# Changing a minibinder against a cupin protein

The target is a cupin type-2 domain-containing protein, possibly a single domain of it: MADGGMTVTKFESKSHNNPDEVRSPDKTRVEVVRLPGFTLGRLNMEPGWKWSECVKPVVKTDSCQVSHVGYVVSGTLTVKMNDGTQKTFEPGTSYTIPPGHDAWVEGNERFVCIEVMSAEQFAKPA

The starting minibinder is: WNFAAIFFPSPKDAMNALRANAREGPKSEKIRRATTGLYEMIIEDFRRNGMTKNVREAERAFREFRAKS

Modelled complex:
């Protein structure tokens, strides 16, 4: 990944309102859209969602080990890193979250975001 | 592998969690339902990606999990 830029070769679009897949873990709905070279999710988390309550009991790790890159469409999410650093994301926020965190939806509004779930380089060596 | 990684960074981490849940069984009905959904989601992803060995292992773990429920 040393080329420094993003390259796409196809002109495509697809709505998250008509996604390629829907996944609905507890208090969550993920609408997956697959585009050439990228997979994006629109994530919807209900009020009361908290990773350590809703996800930790089934994934069995001390903290979330997933890396996130995203943008907040609506609602409010608080993320606490294992080192104690804490941020609250509001609508219009772009974010990255490294492995090692807990997170929870604030208030009574559903949290909605767009996250990059995977990305591939088009000129990636074999 | 482009499995939606909202829960796990890799297929290996996912299989580890499925095996752990199979050994322990659920501690509550809420956890049982959530974990059942997780098994189903991961098995579907393995099937979609042609990961036949992982499908068999995950289905075995799921049967063991259900036997404890």
């Amino acid at each position: 990944m040393a080329d420094g830029g993003m390259t796409v070769t196809k002109f495509e679009s697809k709505s998250h309102n008509n996604p390629d897949e829907v996944r609905s873990p507890d208090k969550t709905r993920v609408e997956v859209v697959r585009l050439p070279g990228f997979t994006l999710g629109r994530l919807n988390m209900e009020p009361g969602w908290k990773w350590s309550e809703c996800v930790k009991p089934v994934v069995k790790t001390d903290s979330c080990q997933v890396s996130h890159v995203g943008y907040v469409v609506s609602g409010t999410l608080t993320v606490k890193m294992n080192d104690g650093t804490q941020k609250t994301f509001e609508p219009g926020t772009s974010y990255t979250i490294p492995p090692g965190h807990d997170a929870w939806v604030e208030g009574n509004e559903r949290f909605v975001c767009i996250e990059v779930m995977s990305a591939e380089q088009f000129a990636k060596p074999a | 592998w482009n499995f939606a990684a909202i829960f796990f960074p890799s297929p290996k981490d996912a299989m580890n969690a499925l095996r752990a849940n199979a050994r322990e069984g659920p501690k509550s009905e809420k956890i049982r339902r959530a974990t059942t959904g997780l098994y189903e989601m991961i098995i579907e992803d393995f099937r979609r990606n042609g990961m036949t060995k992982n499908v068999r292992e995950a289905e075995r773990a799921f049967r063991e999990f259900r036997a404890k429920s």

All structures and effects on binding described here come from computation, not from experiment.

1. Isoleucine in place of Ala20, in the binder's second helix, improves predicted binding. The alanine makes no lasting contact, whereas isoleucine rests against target Lys60. A medium-sized aliphatic group probably suits the hydrocarbon stem of that lysine. This design becomes the parent, the best so far and the basis for the next change.

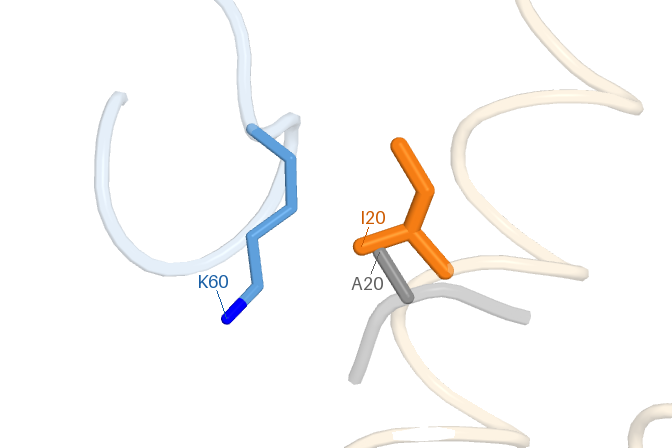
Isoleucine in place of Ala20 beside target Lys60, with the old side chain gray, the new one orange and the target blue. Throughout, dashed lines are the polar contacts of just the one model drawn; a bond that most other predictions lack is treated as absent in the text.

2. With arginine in place of Asn16, also in helix 2, predicted binding is unchanged. Asparagine has no steady partner, while the longer arginine reaches the backbone of target Lys60. The resulting hydrogen bond may do little more than replace one to water. The parent stands.

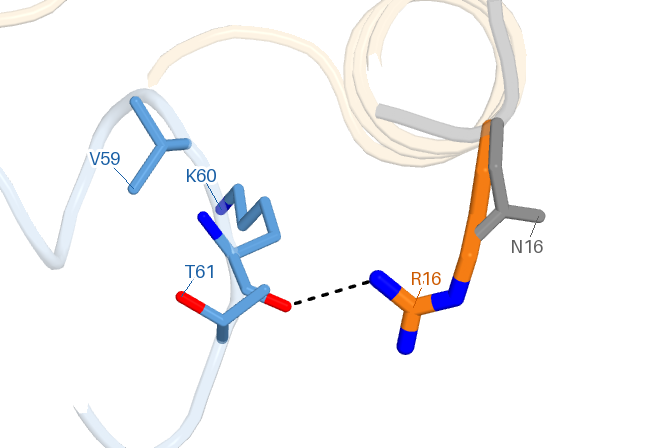
Arginine in place of Asn16, with target Val59, Lys60 and Thr61.

3. Lysine in place of Asn21, in helix 2, is predicted to impair binding severely. Asparagine forms a hydrogen bond to the backbone of target Val58 and lies against target Lys60. The variant cannot be placed reliably on the target, so its contacts are unknown. The site plausibly needs a short, neutral hydrogen bond donor, and Asn21 stays.

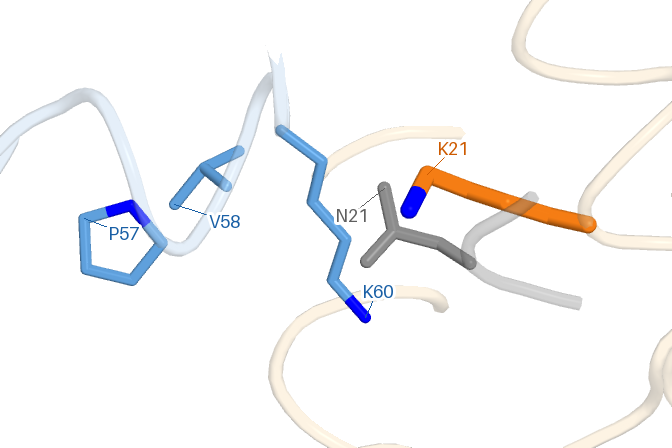
Lysine in place of Asn21, with target Pro57, Val58 and Lys60.

4. Glycine in place of Asn2, in the binder's opening loop, leaves predicted binding unchanged. Asparagine only grazes target Arg34, Thr39 and Met117, so little seems to be lost when glycine gives up these contacts. The change is not kept.

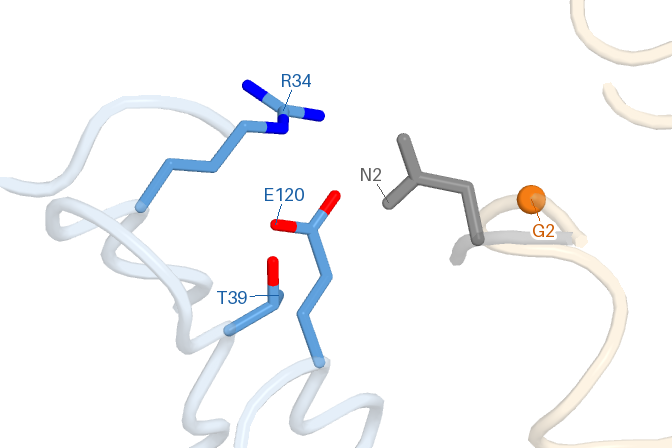
Glycine in place of Asn2, with target Arg34, Thr39 and Glu120.

5. Phenylalanine in place of Ala5, in helix 1, ranks level with the parent. Alanine brushes target Val66 and Met117, and the ring settles against Met117. Although aromatic rings often pair well with methionine, this contact brings no evident advantage, and alanine remains.

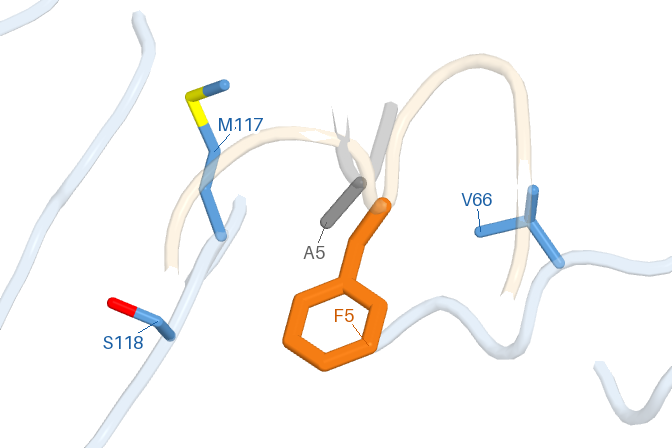
Phenylalanine in place of Ala5, with target Val66, Met117 and Ser118.

6. Leucine in place of Ala61, in helix 4, is expected to help binding. Neither residue has a steady contact with the target, although binder Thr35 regains a contact with target Val58 that was lost in step 1. The contacts offer no direct explanation; leucine may support the packing of the binder's own helices. The new parent carries Ile20 and Leu61.

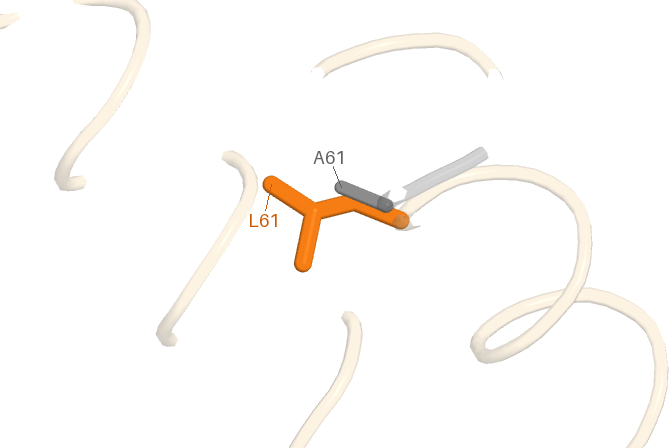
Leucine in place of Ala61, with no target residue near enough to draw.

7. Predicted binding is unchanged by methionine in place of Ile6, in helix 1. Isoleucine lies against target Met117, whereas methionine meets target Val30, and binder Thr35 leaves target Val58. One hydrophobic contact appears to substitute for another, and the parent is retained.

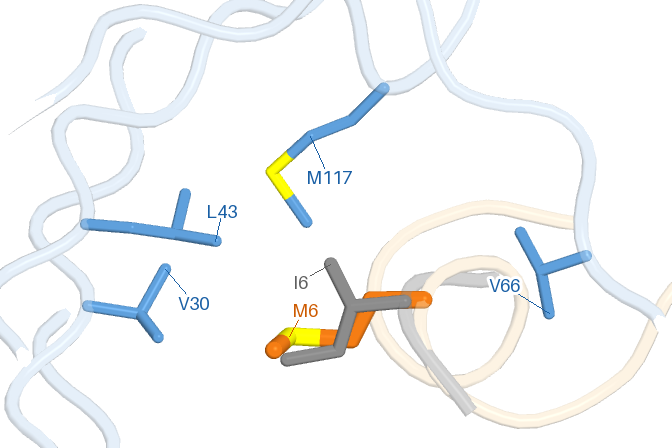
Methionine in place of Ile6, with target Val30, Leu43, Val66 and Met117.

8. This step combines phenylalanine in place of Ile6, alanine in place of Ile20 and, in helix 3, glutamate in place of Arg48. Predicted binding is reduced. Position 6 moves from target Met117 to target Leu43 and His68, and Ala20 still touches target Lys60 with a smaller side chain. Glu48 turns a like-charge pairing with target Arg34 into a salt bridge. Undoing step 1 may outweigh that attractive pair, but the three effects cannot be separated, and none of the changes is kept.

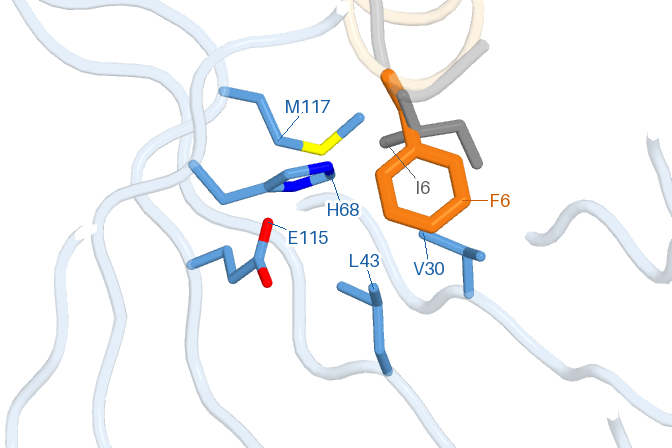
Phenylalanine in place of Ile6, with target residues including Leu43, His68 and Met117.

9. Arginine in place of Asn16, now tried alongside Leu61, again leaves predicted binding unchanged. It adds the same hydrogen bond to the backbone of target Lys60, while binder Thr35 loses target Val58. The bond alone seems worth little, and the parent keeps asparagine.

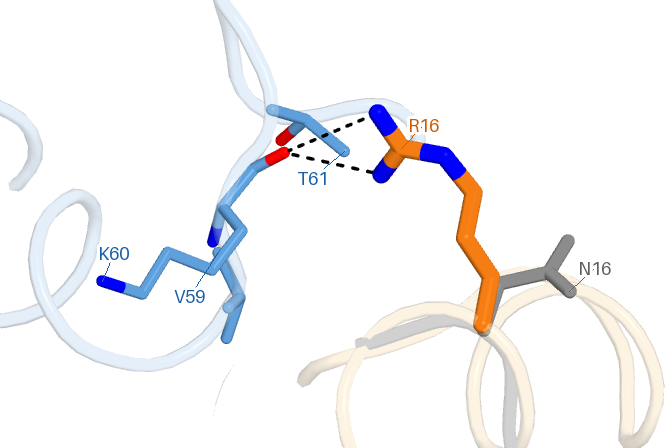
Arginine in place of Asn16, near target Val59, Lys60 and Thr61.

10. Valine in place of Asn2 is expected neither to help nor to hurt. In this parent's model, asparagine forms hydrogen bonds to target Thr39 and Ser118, whereas valine simply leans on Thr39. Binder Ile6 gains target Val30, while binder Phe3 and Thr35 lose target Met117 and Val58, respectively. As with glycine, the polar contacts of this loop position look dispensable. The parent stands.

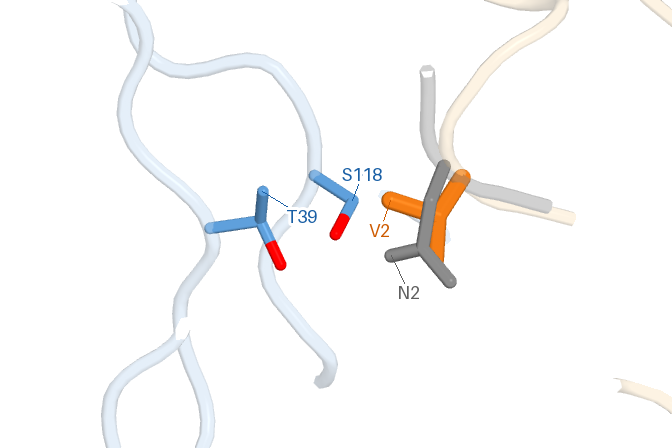
Valine in place of Asn2, with target Thr39 and Ser118.

11. A design with serine in place of Trp1 in the opening loop, tyrosine in place of Asn21 and valine in place of Thr35 in helix 3 ranks far lower. Serine loses tryptophan's faint contacts with target Met117 and Ser118. Tyrosine preserves the hydrogen bond to the backbone of target Val58, but Val35 only skims that residue, where threonine sat against it. The binder shifts, and its Phe3 comes away from target Arg23, Val30 and Val32. Excess size at position 21 would agree with step 3, although the other changes may contribute. All are discarded.

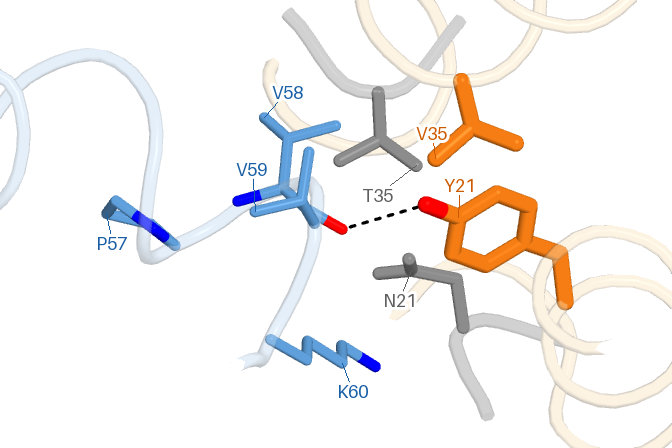
Tyrosine in place of Asn21 and valine in place of Thr35, with target Pro57 through Lys60.

12. Together, methionine in place of Ile6, arginine in place of Asn16 and glutamate in place of Ile31, in helix 3, are predicted to improve binding. Met6 now spans target Val30 as well as Met117, and Arg16 bonds to the backbone of target Lys60. Glu31 exchanges isoleucine's contact with target Pro57 for a salt bridge to that same lysine, while binder Thr35 loses target Val58. The first two changes were neutral singly, but glutamate is untested alone, so the gain could come from it or from the combination. All three enter the parent.

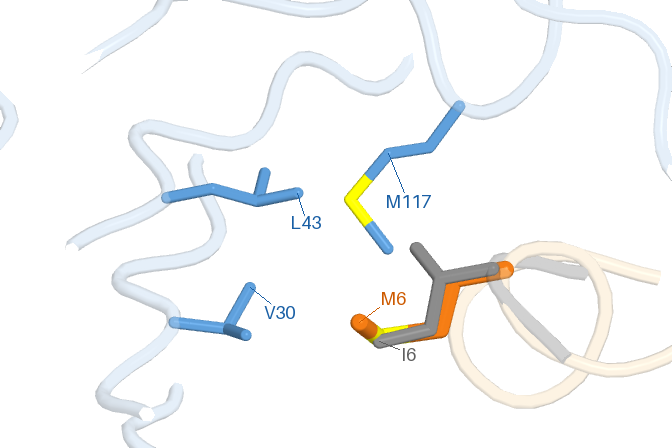
Methionine in place of Ile6, with target Val30, Leu43 and Met117.

13. Leucine in place of Glu31 leaves predicted binding unchanged. The salt bridge to target Lys60 gives way to nonpolar contact with target Pro57. Elsewhere, binder Asp45 pairs with target Arg23, and binder Phe3 loses target Val30. Position 31 apparently can use either neighbor, which argues against crediting step 12 to the salt bridge alone. Glutamate stays.

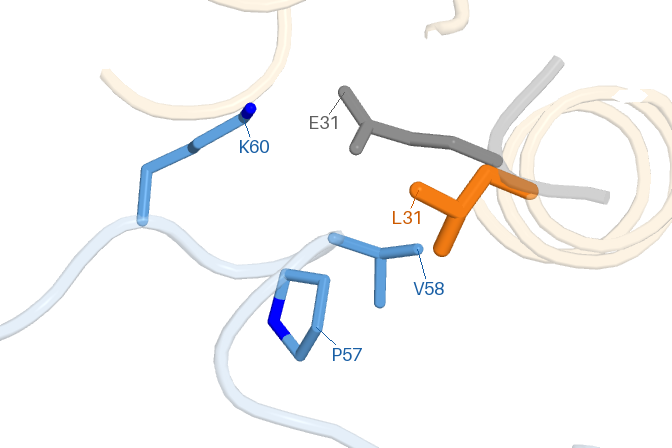
Leucine in place of Glu31, with target Pro57, Val58 and Lys60.

14. With leucine in place of Asn54, in helix 4, the design ranks alongside the parent. Neither side chain engages the target, which probably explains the indifference. Binder Asp45 again gains target Arg23 and binder Phe3 loses target Val30, so those shifts are not specific to either change. Leucine is not adopted.

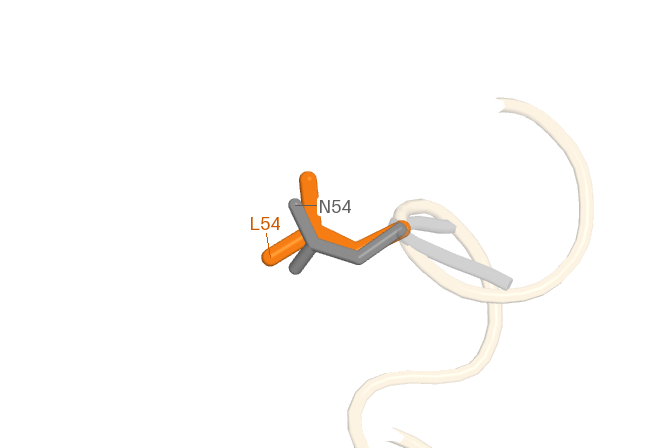
Leucine in place of Asn54, with no target residue close enough to show.

15. Tyrosine in place of Phe7 in helix 1, tyrosine in place of Phe8 in the following loop and isoleucine in place of Ala17 in helix 2 are jointly expected to hurt binding. Tyr7 retains target Pro25, Val55 and Val59, and Ile17 retains Val59, but Tyr8 leaves that valine and merely grazes target Val66. Binder Phe3 loses target Arg23, Val30 and Val32. New contacts, from binder Ala4 to target Arg23 and Met117 and from binder Pro9 to target Val66, do not compensate. Added hydroxyls and bulk may fit poorly around the nonpolar target Val59, though no single change can be blamed. The parent is retained.

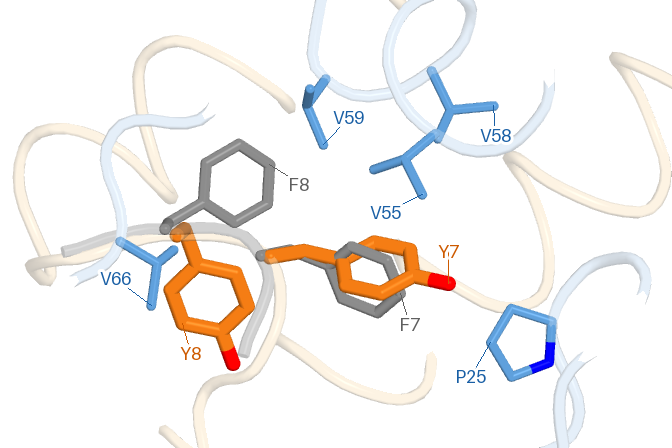
Tyrosines in place of Phe7 and Phe8, with target Pro25, Val55, Val58, Val59 and Val66.

16. Asparagine in place of Arg16, combined in helix 3 with leucine in place of Glu40 and glutamate in place of Arg48, reduces predicted binding. Position 16 loses its bond to the backbone of target Lys60, and position 40 has no steady contact either way. Arg48 forms a salt bridge with target Glu21 and lies against target Arg34 despite their shared charge, whereas Glu48 holds neither. The loss of one or both arginines is a likely cause, and the parent stands.

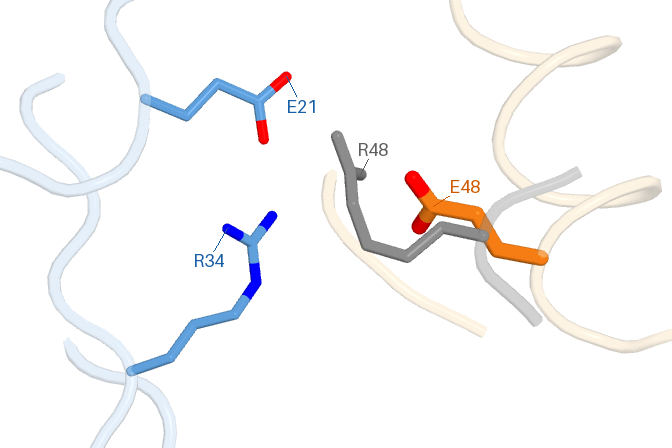
Glutamate in place of Arg48, with target Glu21 and Arg34.

17. With phenylalanine in place of Met6, serine in place of Ile20 and glutamate in place of Arg48, predicted binding is greatly reduced. The ring trades target Val30 and Met117 for Leu43 and His68. Serine scarcely reaches target Lys60, and binder Arg16 loses its bond there. Glu48 puts a negative charge near target Glu21, formerly arginine's salt bridge partner. Poorer packing and charge repulsion may both contribute, and the set is dropped.

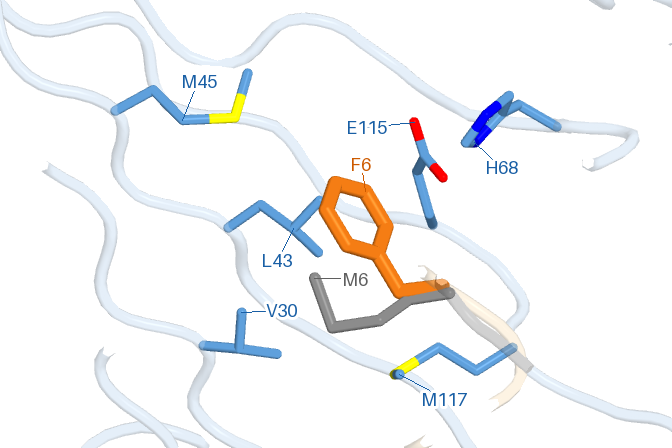
Phenylalanine in place of Met6, with target residues including Val30, Leu43, His68 and Met117.

18. Glutamate in place of Asn2, isoleucine in place of Phe3 in helix 1 and tryptophan in place of Ile20 give a design that ranks far lower. Glu2 replaces faint contacts with a salt bridge to target Arg34, which binder Arg48 no longer lies against. Ile3 keeps target Arg23, Val32 and Met117 but exchanges Val30 for Glu21. Trp20 still meets target Lys60, which gains a hydrogen bond with binder Asn21 but loses its salt bridge to binder Glu24. Removing the Phe3 ring or crowding the lysine could be responsible, though neither is tested alone. Nothing is carried forward.

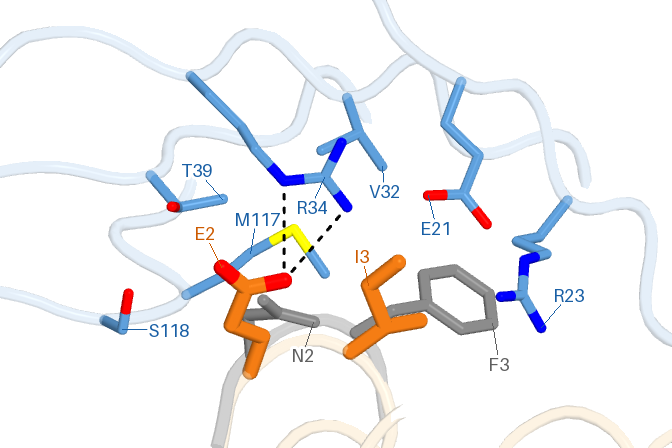
Isoleucine in place of Phe3 and glutamate in place of Asn2, with target residues including Glu21, Arg23, Val32, Arg34 and Met117.

19. Phenylalanine in place of Leu38, in helix 3, makes no appreciable difference to predicted binding. The ring keeps leucine's contact with target Val58 and adds target Pro25, but binder Phe7 loses target Val59. The gain and loss may cancel, and leucine remains.

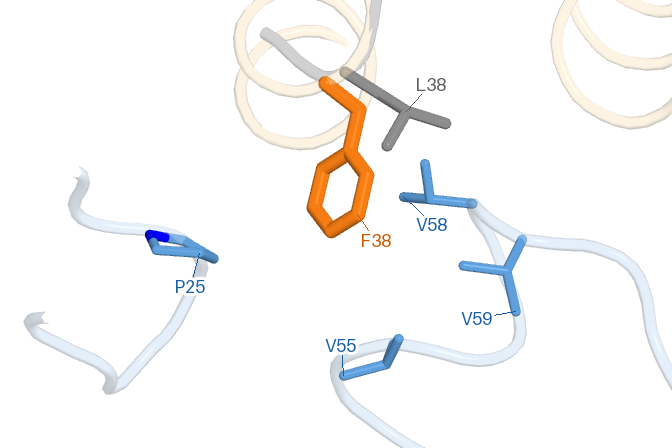
Phenylalanine in place of Leu38, with target Pro25, Val55, Val58 and Val59.

The best design overall comes from step 12 and differs from the start by Met6, Arg16, Ile20, Glu31 and Leu61. It ranks far higher than the starting design, and its interface is predicted with confidence.

Its sequence is: WNFAAMFFPSPKDAMRALRINAREGPKSEKERRATTGLYEMIIEDFRRNGMTKNVREAERLFREFRAKS

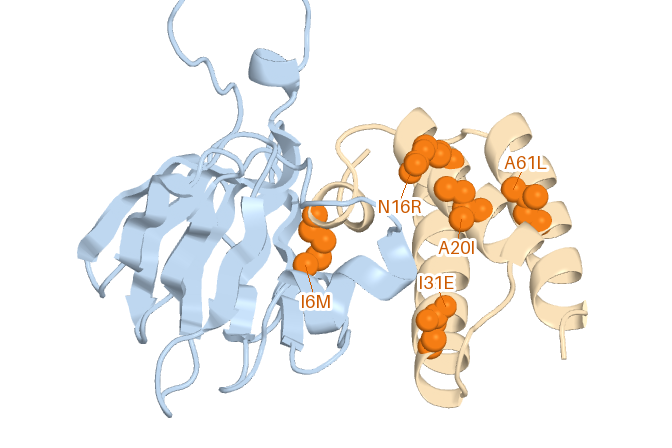
The whole final complex, with the target pale blue, the binder pale orange and side chains that differ from the start as orange spheres.

The predictions favor a binder that covers two nonpolar areas of this target. Binder Phe3 and Met6 supply an aromatic ring and a flexible hydrophobic chain to the target strands around Val30, Val32 and Met117. Binder Phe7, Phe8, Ala17 and Leu38 provide nonpolar cover for the patch formed by target Pro25, Val55, Val58 and Val59.

Around target Lys60, they favor a medium-sized aliphatic residue at binder position 20 and a compact asparagine at 21, bonded to the backbone of target Val58. Binder Glu24 and Glu31 pair with the lysine's charge, although leucine does about as well at 31, and Arg16 reaches its backbone without a predicted benefit on its own. Arginine at binder position 48 complements target Glu21, and leucine at 61 is expected to help from outside the interface.

The clearest change to avoid is lysine at binder position 21. Tyrosine at 21, small or very large residues at 20, glutamate at 48, phenylalanine at 6 and replacements for Phe3, Phe7 and Phe8 also look unfavorable, though mostly on the evidence of combined changes. An extra contact alone, as at binder positions 5 and 38, need not improve predicted binding.